# A nanobody against a Fusobacterium serine hydroxymethyltransferase

The surface this nanobody covers is mostly helical. It offers acidic side chains, exposed backbone and hydrophobic patches, with a lysine-bearing strand alongside. It belongs to a serine hydroxymethyltransferase from Fusobacterium, though the sequence may represent just one domain.

Target: MKWKNKDNGGDIMIKDLKAQAEKAINEVNFRYSRGMKFFLEDLMAVQVCLNETNYSSFKGYLSNKLQNEKIAVPTWINGKKGFMKKY

Starting nanobody: EVQLVESGGGLVQPGGSLRLSCAASDYDSDIFLMGWYRQAPGKGREFVAAINVGGSTAYADSVKGRFTISRDNSKNTVYLQMNSLRAEDTAVYYCAANERGSPRPDYWGQGTQVTVSS

Computed backbone of the complex, before any changes:
Amino acid sequence: MKWKNKDNGGDIMIKDLKAQAEKAINEVNFRYSRGMKFFLEDLMAVQVCLNETNYSSFKGYLSNKLQNEKIAVPTWINGKKGFMKKY
Amino acid sequence: EVQLVESGGGLVQPGGSLRLSCAASDYDSDIFLMGWYRQAPGKGREFVAAINVGGSTAYADSVKGRFTISRDNSKNTVYLQMNSLRAEDTAVYYCAANERGSPRPDYWGQGTQVTVSS
């Protein structure tokens, strides 16, 4: 059974998504040890999860930031794509 | 796969409180988001509240300040504390869960009736 998202204006919140991704980066830097595995969904605010466009945009942006800043690398976790803290 | 079992519904007077529970019964689940939705007679199903594995929450405006979602640290159970209940809160309340990679609920509970009436 599918349900409707109530948030239909998520694209206008792009700078809020970038700010949330920066908070996620800080969380990984402060709280995660080298070798710790995680999923990007673990770092999403619930409001991001409730809108499919925001969900996809956040994942893309955070994935790129983690890799470009050499914070984490893609890894497989039980058949799903996740990340591992590099340094 | 994942089975969601709700409990805690019932009949309560206006201004009263109820606490709903939802237990997930699958050990290999990849759940990152759990929440509550409700459906009143003759209406569509609407979002109530959700919590993720990191503890972030969201609420519908109609329940902010009255309802609180929380999660057991074991990560198997979520709760919805409903205070200051009103007649318009009368509905079947459904627990729902998302697997990682899924922006929509993959699993739904059977629903538990909440009735707010004198």
């Amino acid at each position: 059974m599918k349900w409707k998202n109530k948030d239909n204006g998520g694209d206008i919140m792009i700078k809020d998504l970038k700010a949330q991704a920066e908070k996620a980066i800080n969380e990984v830097n402060f709280r995660y040890s080298r070798g710790m595995k995680f999923f990007l969904e673990d770092l999403m605010a619930v409001q991001v999860c409730l809108n499919e466009t925001n969900y996809s945009s956040f994942k893309g942006y955070l994935s790129n930031k983690l890799q470009n800043e050499k914070i984490a690398v893609p890894t497989w976790i039980n058949g799903k794509k996740g990340f591992m803290k590099k340094y | 796969e994942v089975q969601l079992v709700e409990s805690g519904g019932g009949l309560v007077q206006p201004g009263g409180s109820l606490r709903l529970s939802c237990a997930a019964s699958d050990y290999d689940s990849d759940i990152f988001l759990m929440g509550w939705y409700r459906q009143a007679p003759g209406k569509g199903r609407e979002f109530v509240a959700a919590i993720n594995v990191g503890g972030s929450t969201a609420y519908a405006d109609s329940v902010k300040g009255r309802f609180t979602i929380s999660r057991d640290n074991s990560k198997n159970t979520v709760y919805l504390q409903m205070n200051s209940l009103r007649a318009e809160d009368t509905a079947v309340y459904y627990c729902a869960a998302n697997e990682r990679g899924s922006p929509r609920p993959d699993y739904w509970g059977q629903g538990t009736q909440v009735t707010v009436s004198s």

All structures and binding effects here are computed, not measured. Residues are numbered sequentially along each chain, without an antibody numbering scheme. Every swap is in the binder, and each design is built from and compared with the running best, initially the starting nanobody.

## CDR2 and the target backbone

The binder's Asn52, in CDR2, hydrogen-bonds to the backbone of target Met44 and rests against Val46. Does N52K damage the interface?

Prediction: no, binding likely benefits greatly, and this becomes the running best. Lys52 keeps both contacts, adds hydrogen bonds to the backbone of target Glu41 and Asp42, and meets Cys49. The pose shifts, and binder Glu99 gains a salt bridge with target Lys80. Lysine's long, positive side chain probably reaches backbone oxygens that asparagine cannot.

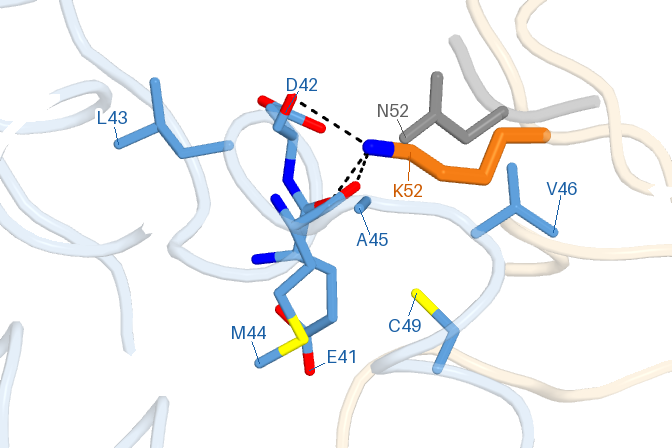
N52K near target Glu41, Asp42, Met44, Val46 and Cys49, with the old side chain gray, the new one orange and target residues blue. Here and below, any dashes link polar atoms that lie close in one sampled model; a bond that most other predictions lack is treated as absent in the text.

## CDR1 and its neighbors

In CDR1, the binder's Asp30 leans on target Lys80. Is the D30G variant a tighter or a looser binder?

Prediction: tighter, so Gly30 is carried forward. Glycine only grazes Lys80, while binder Arg100 picks up contact with target Glu41. The loop may settle more easily with a flexible residue here, though the contacts do not establish that.

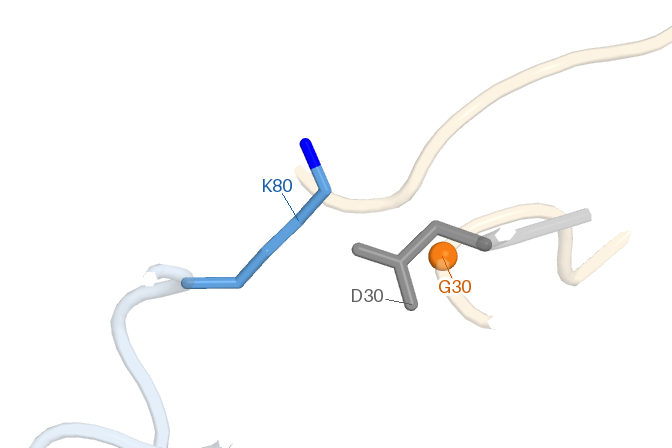
D30G beside target Lys80.

The binder's Phe32 lies against target Glu41 and Cys49, and Glu99 in CDR3 pairs with Lys80. Does F32N+E99S lose affinity?

Prediction: yes, a great deal. Asn32 and Ser99 hardly reach the target. An aromatic contact and a salt bridge vanish together, so either could be responsible.

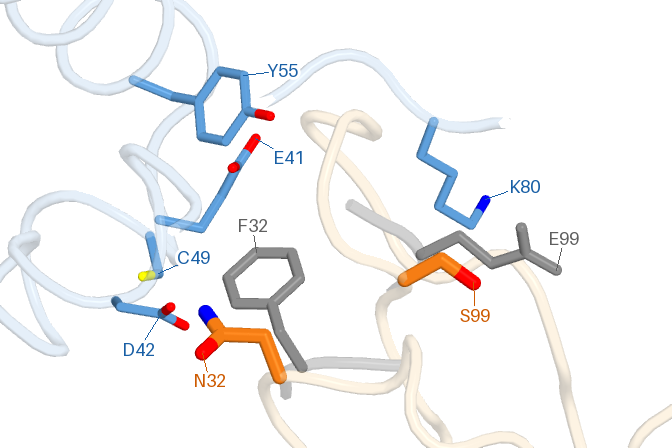
F32N+E99S with target Glu41, Asp42, Cys49, Tyr55 and Lys80.

Does F32E alone, replacing the binder ring that covers target Glu41 and Cys49, harm the interface?

Prediction: yes, binding likely suffers badly, and no reliable binding position emerges. Glutamate probably costs twice, removing a hydrophobic surface and bringing negative charge near Glu41.

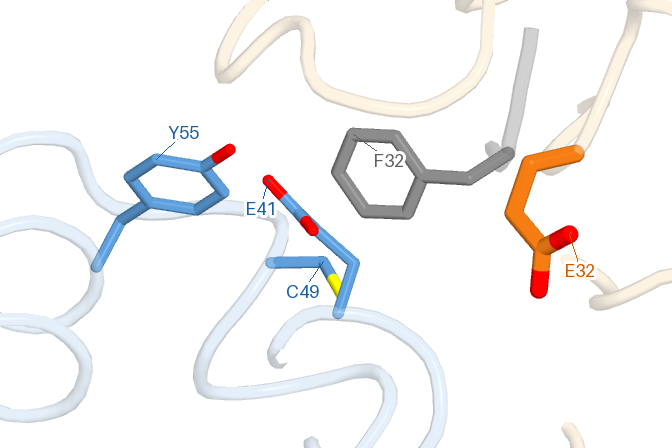
F32E near target Glu41, Cys49 and Tyr55.

## Across the helical face

The binder's Lys52 bonds to the backbone of target Glu41, Asp42 and Met44, while Pro103 in CDR3 sits against Glu52 and Tyr55. Does K52V+P103V bind more tightly or more loosely?

Prediction: much more loosely. Val103 keeps proline's partners, but Val52 retains only the Val46 contact, having no side-chain donor for hydrogen bonds. The pose shifts. Binder Leu33 and Ser56 engage target Val46, but the salt bridges from Glu99 and Arg104 disappear, as does Ser102's bond to target Tyr55.

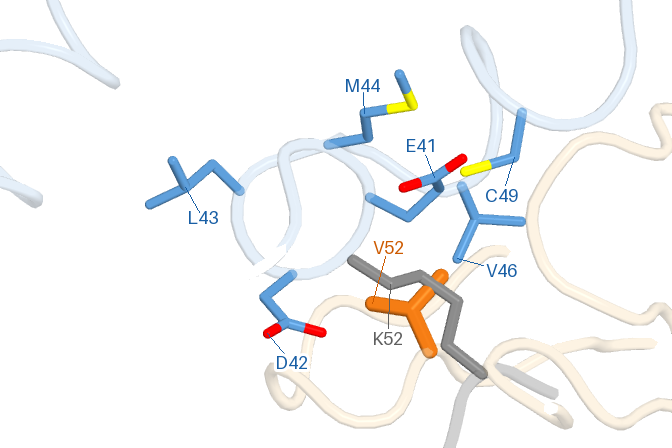
K52V, from K52V+P103V, near target Glu41, Asp42, Met44 and Val46.

The binder's Ala50, in CDR2, nestles against target Leu50. Does A50V cost affinity?

Prediction: yes, the loss is large. The pose moves, and Val50 finds no lasting partner on the target. The space may be too tight for a branched side chain.

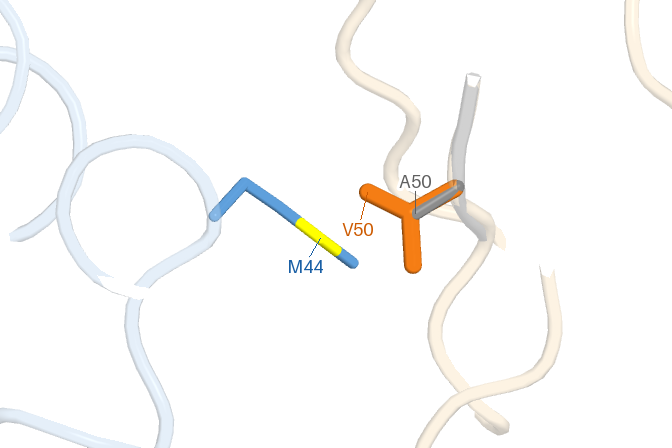
A50V with target Met44, the old binder laid onto the new pose.

The binder's Leu33 brushes target Val46, Cys49 and Leu50. Its Arg100 lies along Phe39 and Glu41 and forms a salt bridge with Asp42. Does L33F+R100K hurt the interface?

Prediction: yes, severely, leaving the binder without a trustworthy placement. Lysine preserves the charge, so crowding by Phe33 or the loss of arginine's flat end are plausible causes, but the two cannot be separated.

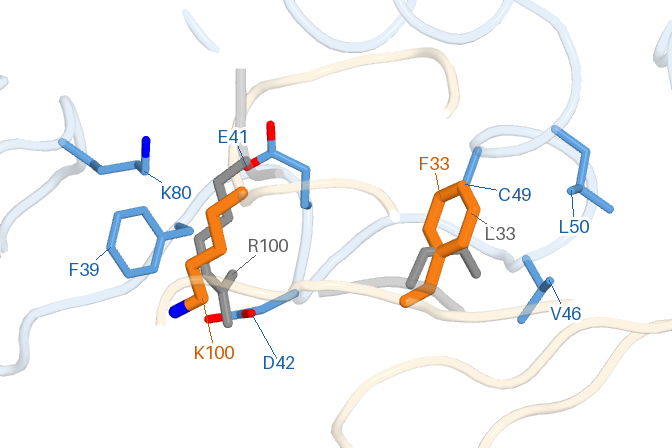
L33F+R100K laid onto the earlier pose, near target Phe39, Glu41, Asp42, Val46 and Leu50.

Binder Phe32 covers target Glu41 and Cys49, and neighboring Leu33 skims Val46, Cys49 and Leu50. Is F32D+L33W tighter or looser than the running best?

Prediction: far looser, with no dependable pose. Aspartate may bring the same trouble as glutamate at position 32, and tryptophan's bulk may add to it.

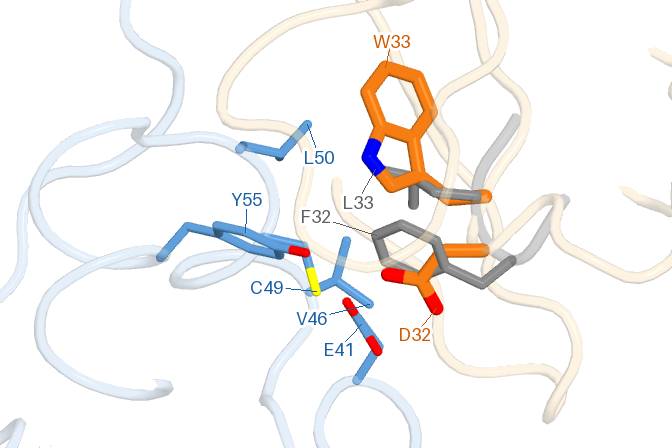
F32D+L33W laid onto the earlier pose, near target Glu41, Val46, Cys49, Leu50 and Tyr55.

## CDR3 at Tyr55 and the surrounding loops

The binder's Ser102 hydrogen-bonds to target Tyr55 through its own backbone. Does S102T give up affinity?

Prediction: yes, affinity drops. Thr102 makes the same bond, so the contacts do not explain the loss.

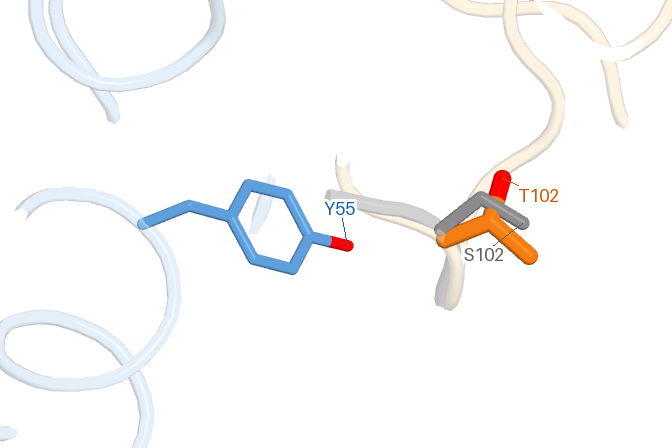
S102T beside target Tyr55.

Binder Lys52 holds the target backbone at Glu41, Asp42 and Met44, and Pro103 meets Glu52 and Tyr55. Does K52V+P103M weaken the interface?

Prediction: yes, binding likely suffers greatly. Met103 keeps proline's partners, and binder Ser56 gains a bond to the backbone of target Val46. Lysine's hydrogen bonds are gone again, which makes them the leading suspect, although methionine may contribute.

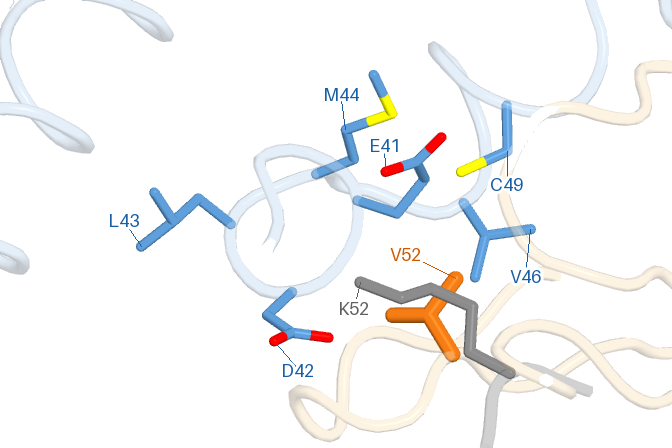
K52V, from K52V+P103M, near target Glu41, Asp42, Met44 and Val46.

The binder's Ser29, in CDR1, makes only glancing contact with target Asn78. Does S29R tighten or loosen binding?

Prediction: neither; affinity roughly matches the running best, which stays unchanged. Arg29 makes no consistent target contact and probably faces solvent.

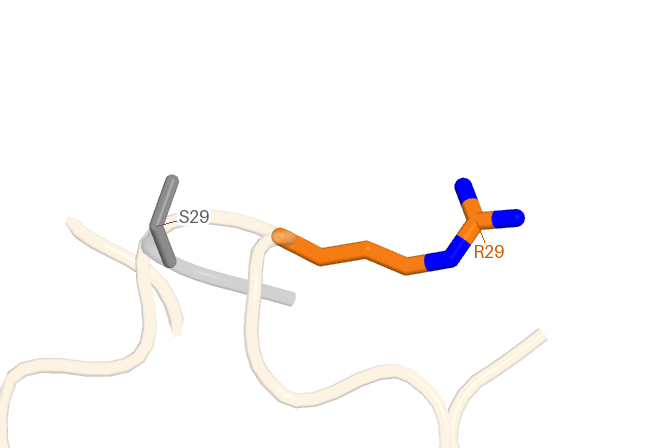
S29R, with the old binder laid onto the new pose and no target residue close enough to draw.

Binder Lys52 bonds to three target backbone positions, and Pro103 rests on target Glu52 and Tyr55. Does K52N+P103T, which restores the original asparagine, lose affinity?

Prediction: yes, by a wide margin. Of those bonds, Asn52 keeps only the one to Met44. The pose shifts, Thr103 spreads onto target Leu50 and Asn51, and binder Phe32 and Leu33 gain contacts. These apparently cannot offset lysine's missing bonds and the lost polar links from binder Glu99, Ser102 and Arg104.

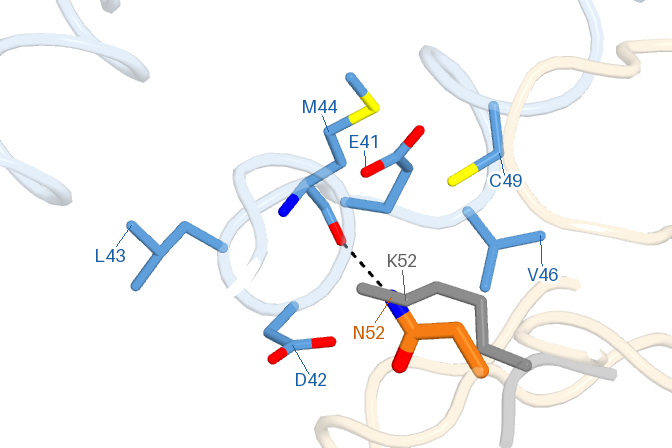
K52N, from K52N+P103T, near target Glu41, Asp42, Met44 and Val46.

The backbone of binder Gly101 bonds to target Glu41 and Tyr55, and that of Ser102 to Tyr55. Does G101A+S102D damage the interface?

Prediction: yes, heavily. Both new residues merely graze the target, and those bonds are lost. Alanine may reshape the loop, or aspartate may be unwelcome on this acidic face.

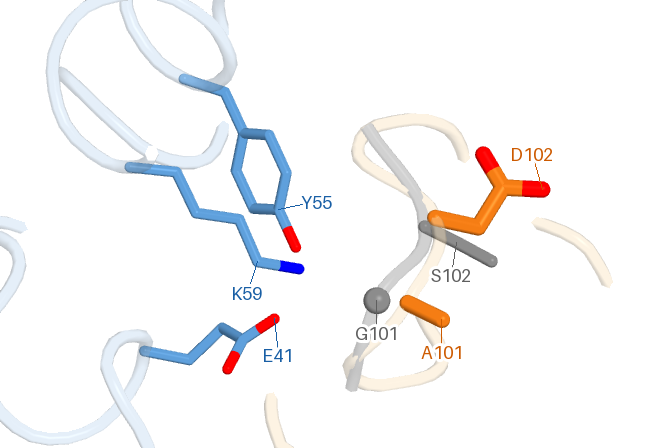
G101A+S102D near target Glu41, Tyr55 and Lys59.

## The charged flanks and the helices between them

The binder's Arg104 lies against target Glu52 and forms a salt bridge with it. Is R104Y a tighter or a looser binder?

Prediction: looser. Tyr104 still touches Glu52 and hydrogen-bonds to it, but a neutral partner is probably a poorer match than a positive one.

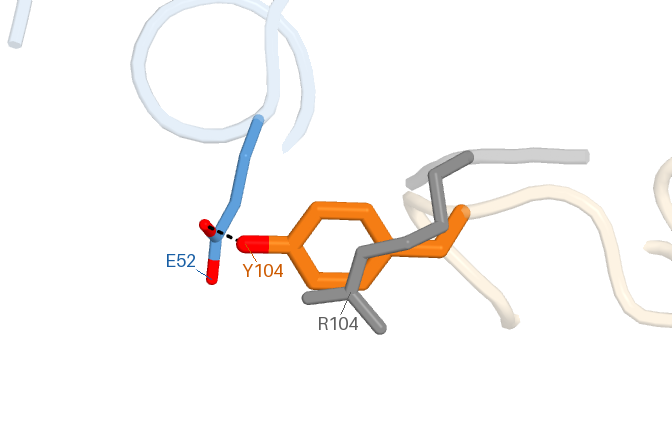
R104Y beside target Glu52.

Binder Arg100 lines target Phe39 and Glu41 and pairs with Asp42, while Gly101's backbone bonds to Glu41 and Tyr55. Does R100F+G101N lose affinity?

Prediction: no, it gains affinity and becomes the running best. Phe100 gives up the salt bridge but still covers Phe39 and Glu41. Asn101 keeps the Glu41 bond, drops the one to Tyr55 and reaches target Lys81, touching it and bonding to its backbone. Binder Glu99 also settles against Lys80. Aromatic packing and the new link to the strand could both help, but neither swap is tested alone.

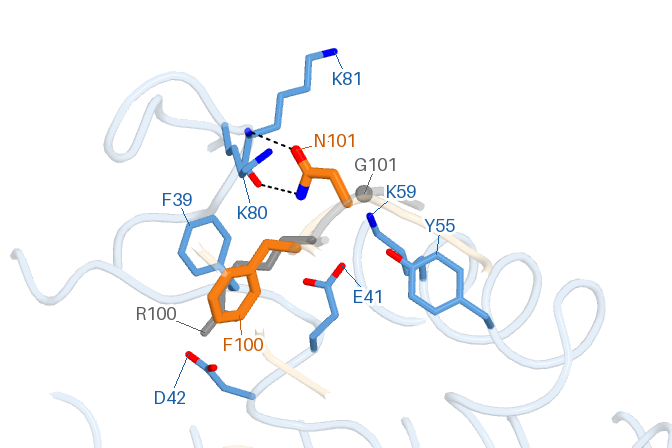
R100F+G101N with target Phe39, Glu41, Asp42, Tyr55, Lys80 and Lys81.

Binder Phe32 rests on target Glu41 and Cys49, and Ala58 in CDR2 fits against Val46 and Gln47. Does F32I+A58R harm the interface?

Prediction: yes, binding likely suffers greatly, and the binder has no convincing placement. Isoleucine may be a poor substitute for a flat ring, or arginine may be too large for alanine's spot.

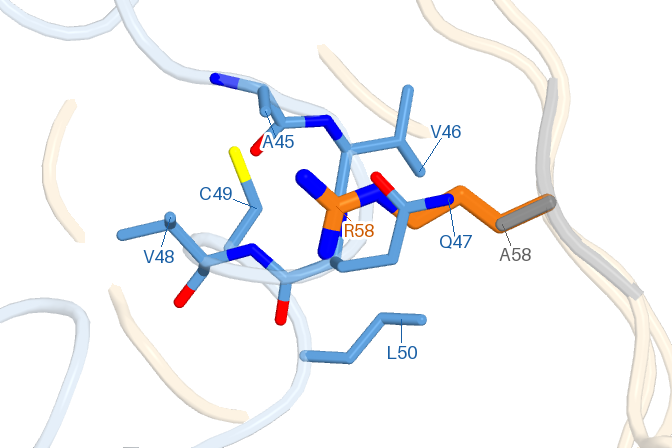
F32I+A58R laid onto the earlier pose, showing position 58 near target Val46, Gln47 and Leu50.

## The whole interface

The best design overall carries D30G+N52K+R100F+G101N. It is predicted to bind far better than the starting nanobody, with a confidently modelled interface.

Final nanobody: EVQLVESGGGLVQPGGSLRLSCAASDYDSGIFLMGWYRQAPGKGREFVAAIKVGGSTAYADSVKGRFTISRDNSKNTVYLQMNSLRAEDTAVYYCAANEFNSPRPDYWGQGTQVTVSS

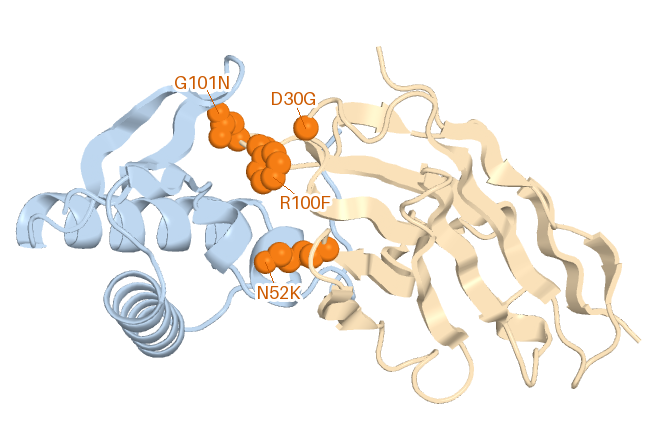
The final complex, with the target pale blue, the binder pale orange and side chains that differ from the start as orange spheres.

## What this target wants

The predictions favor a long, positive hydrogen-bond donor at binder position 52, where lysine reaches the backbone of target Glu41, Asp42 and Met44. They also favor phenylalanine at 32, over target Glu41 and Cys49. Every design replacing it fares far worse, though only glutamate is tried alone.

In CDR3, the favored arrangement pairs binder Glu99 with target Lys80 and binder Arg104 with target Glu52. Between them, Phe100 and Asn101, supported only as a pair, span target Phe39, Glu41 and Lys81, while Ser102 and Pro103 hold target Tyr55. In the final model, binder Tyr37, Pro105 and Trp108 also gather around target Trp3, and Phe47 meets target Asp7, Asn8 and Leu50, but no swap tests these contacts.

At the binder's edge, glycine is preferred to aspartate at 30, and position 29 tolerates arginine. The predictions argue against an acid at 32, branching at 50 or 102, and trading away the charge at 104. Added bulk at 33 or 58 also looks risky, although that evidence comes only from combined swaps.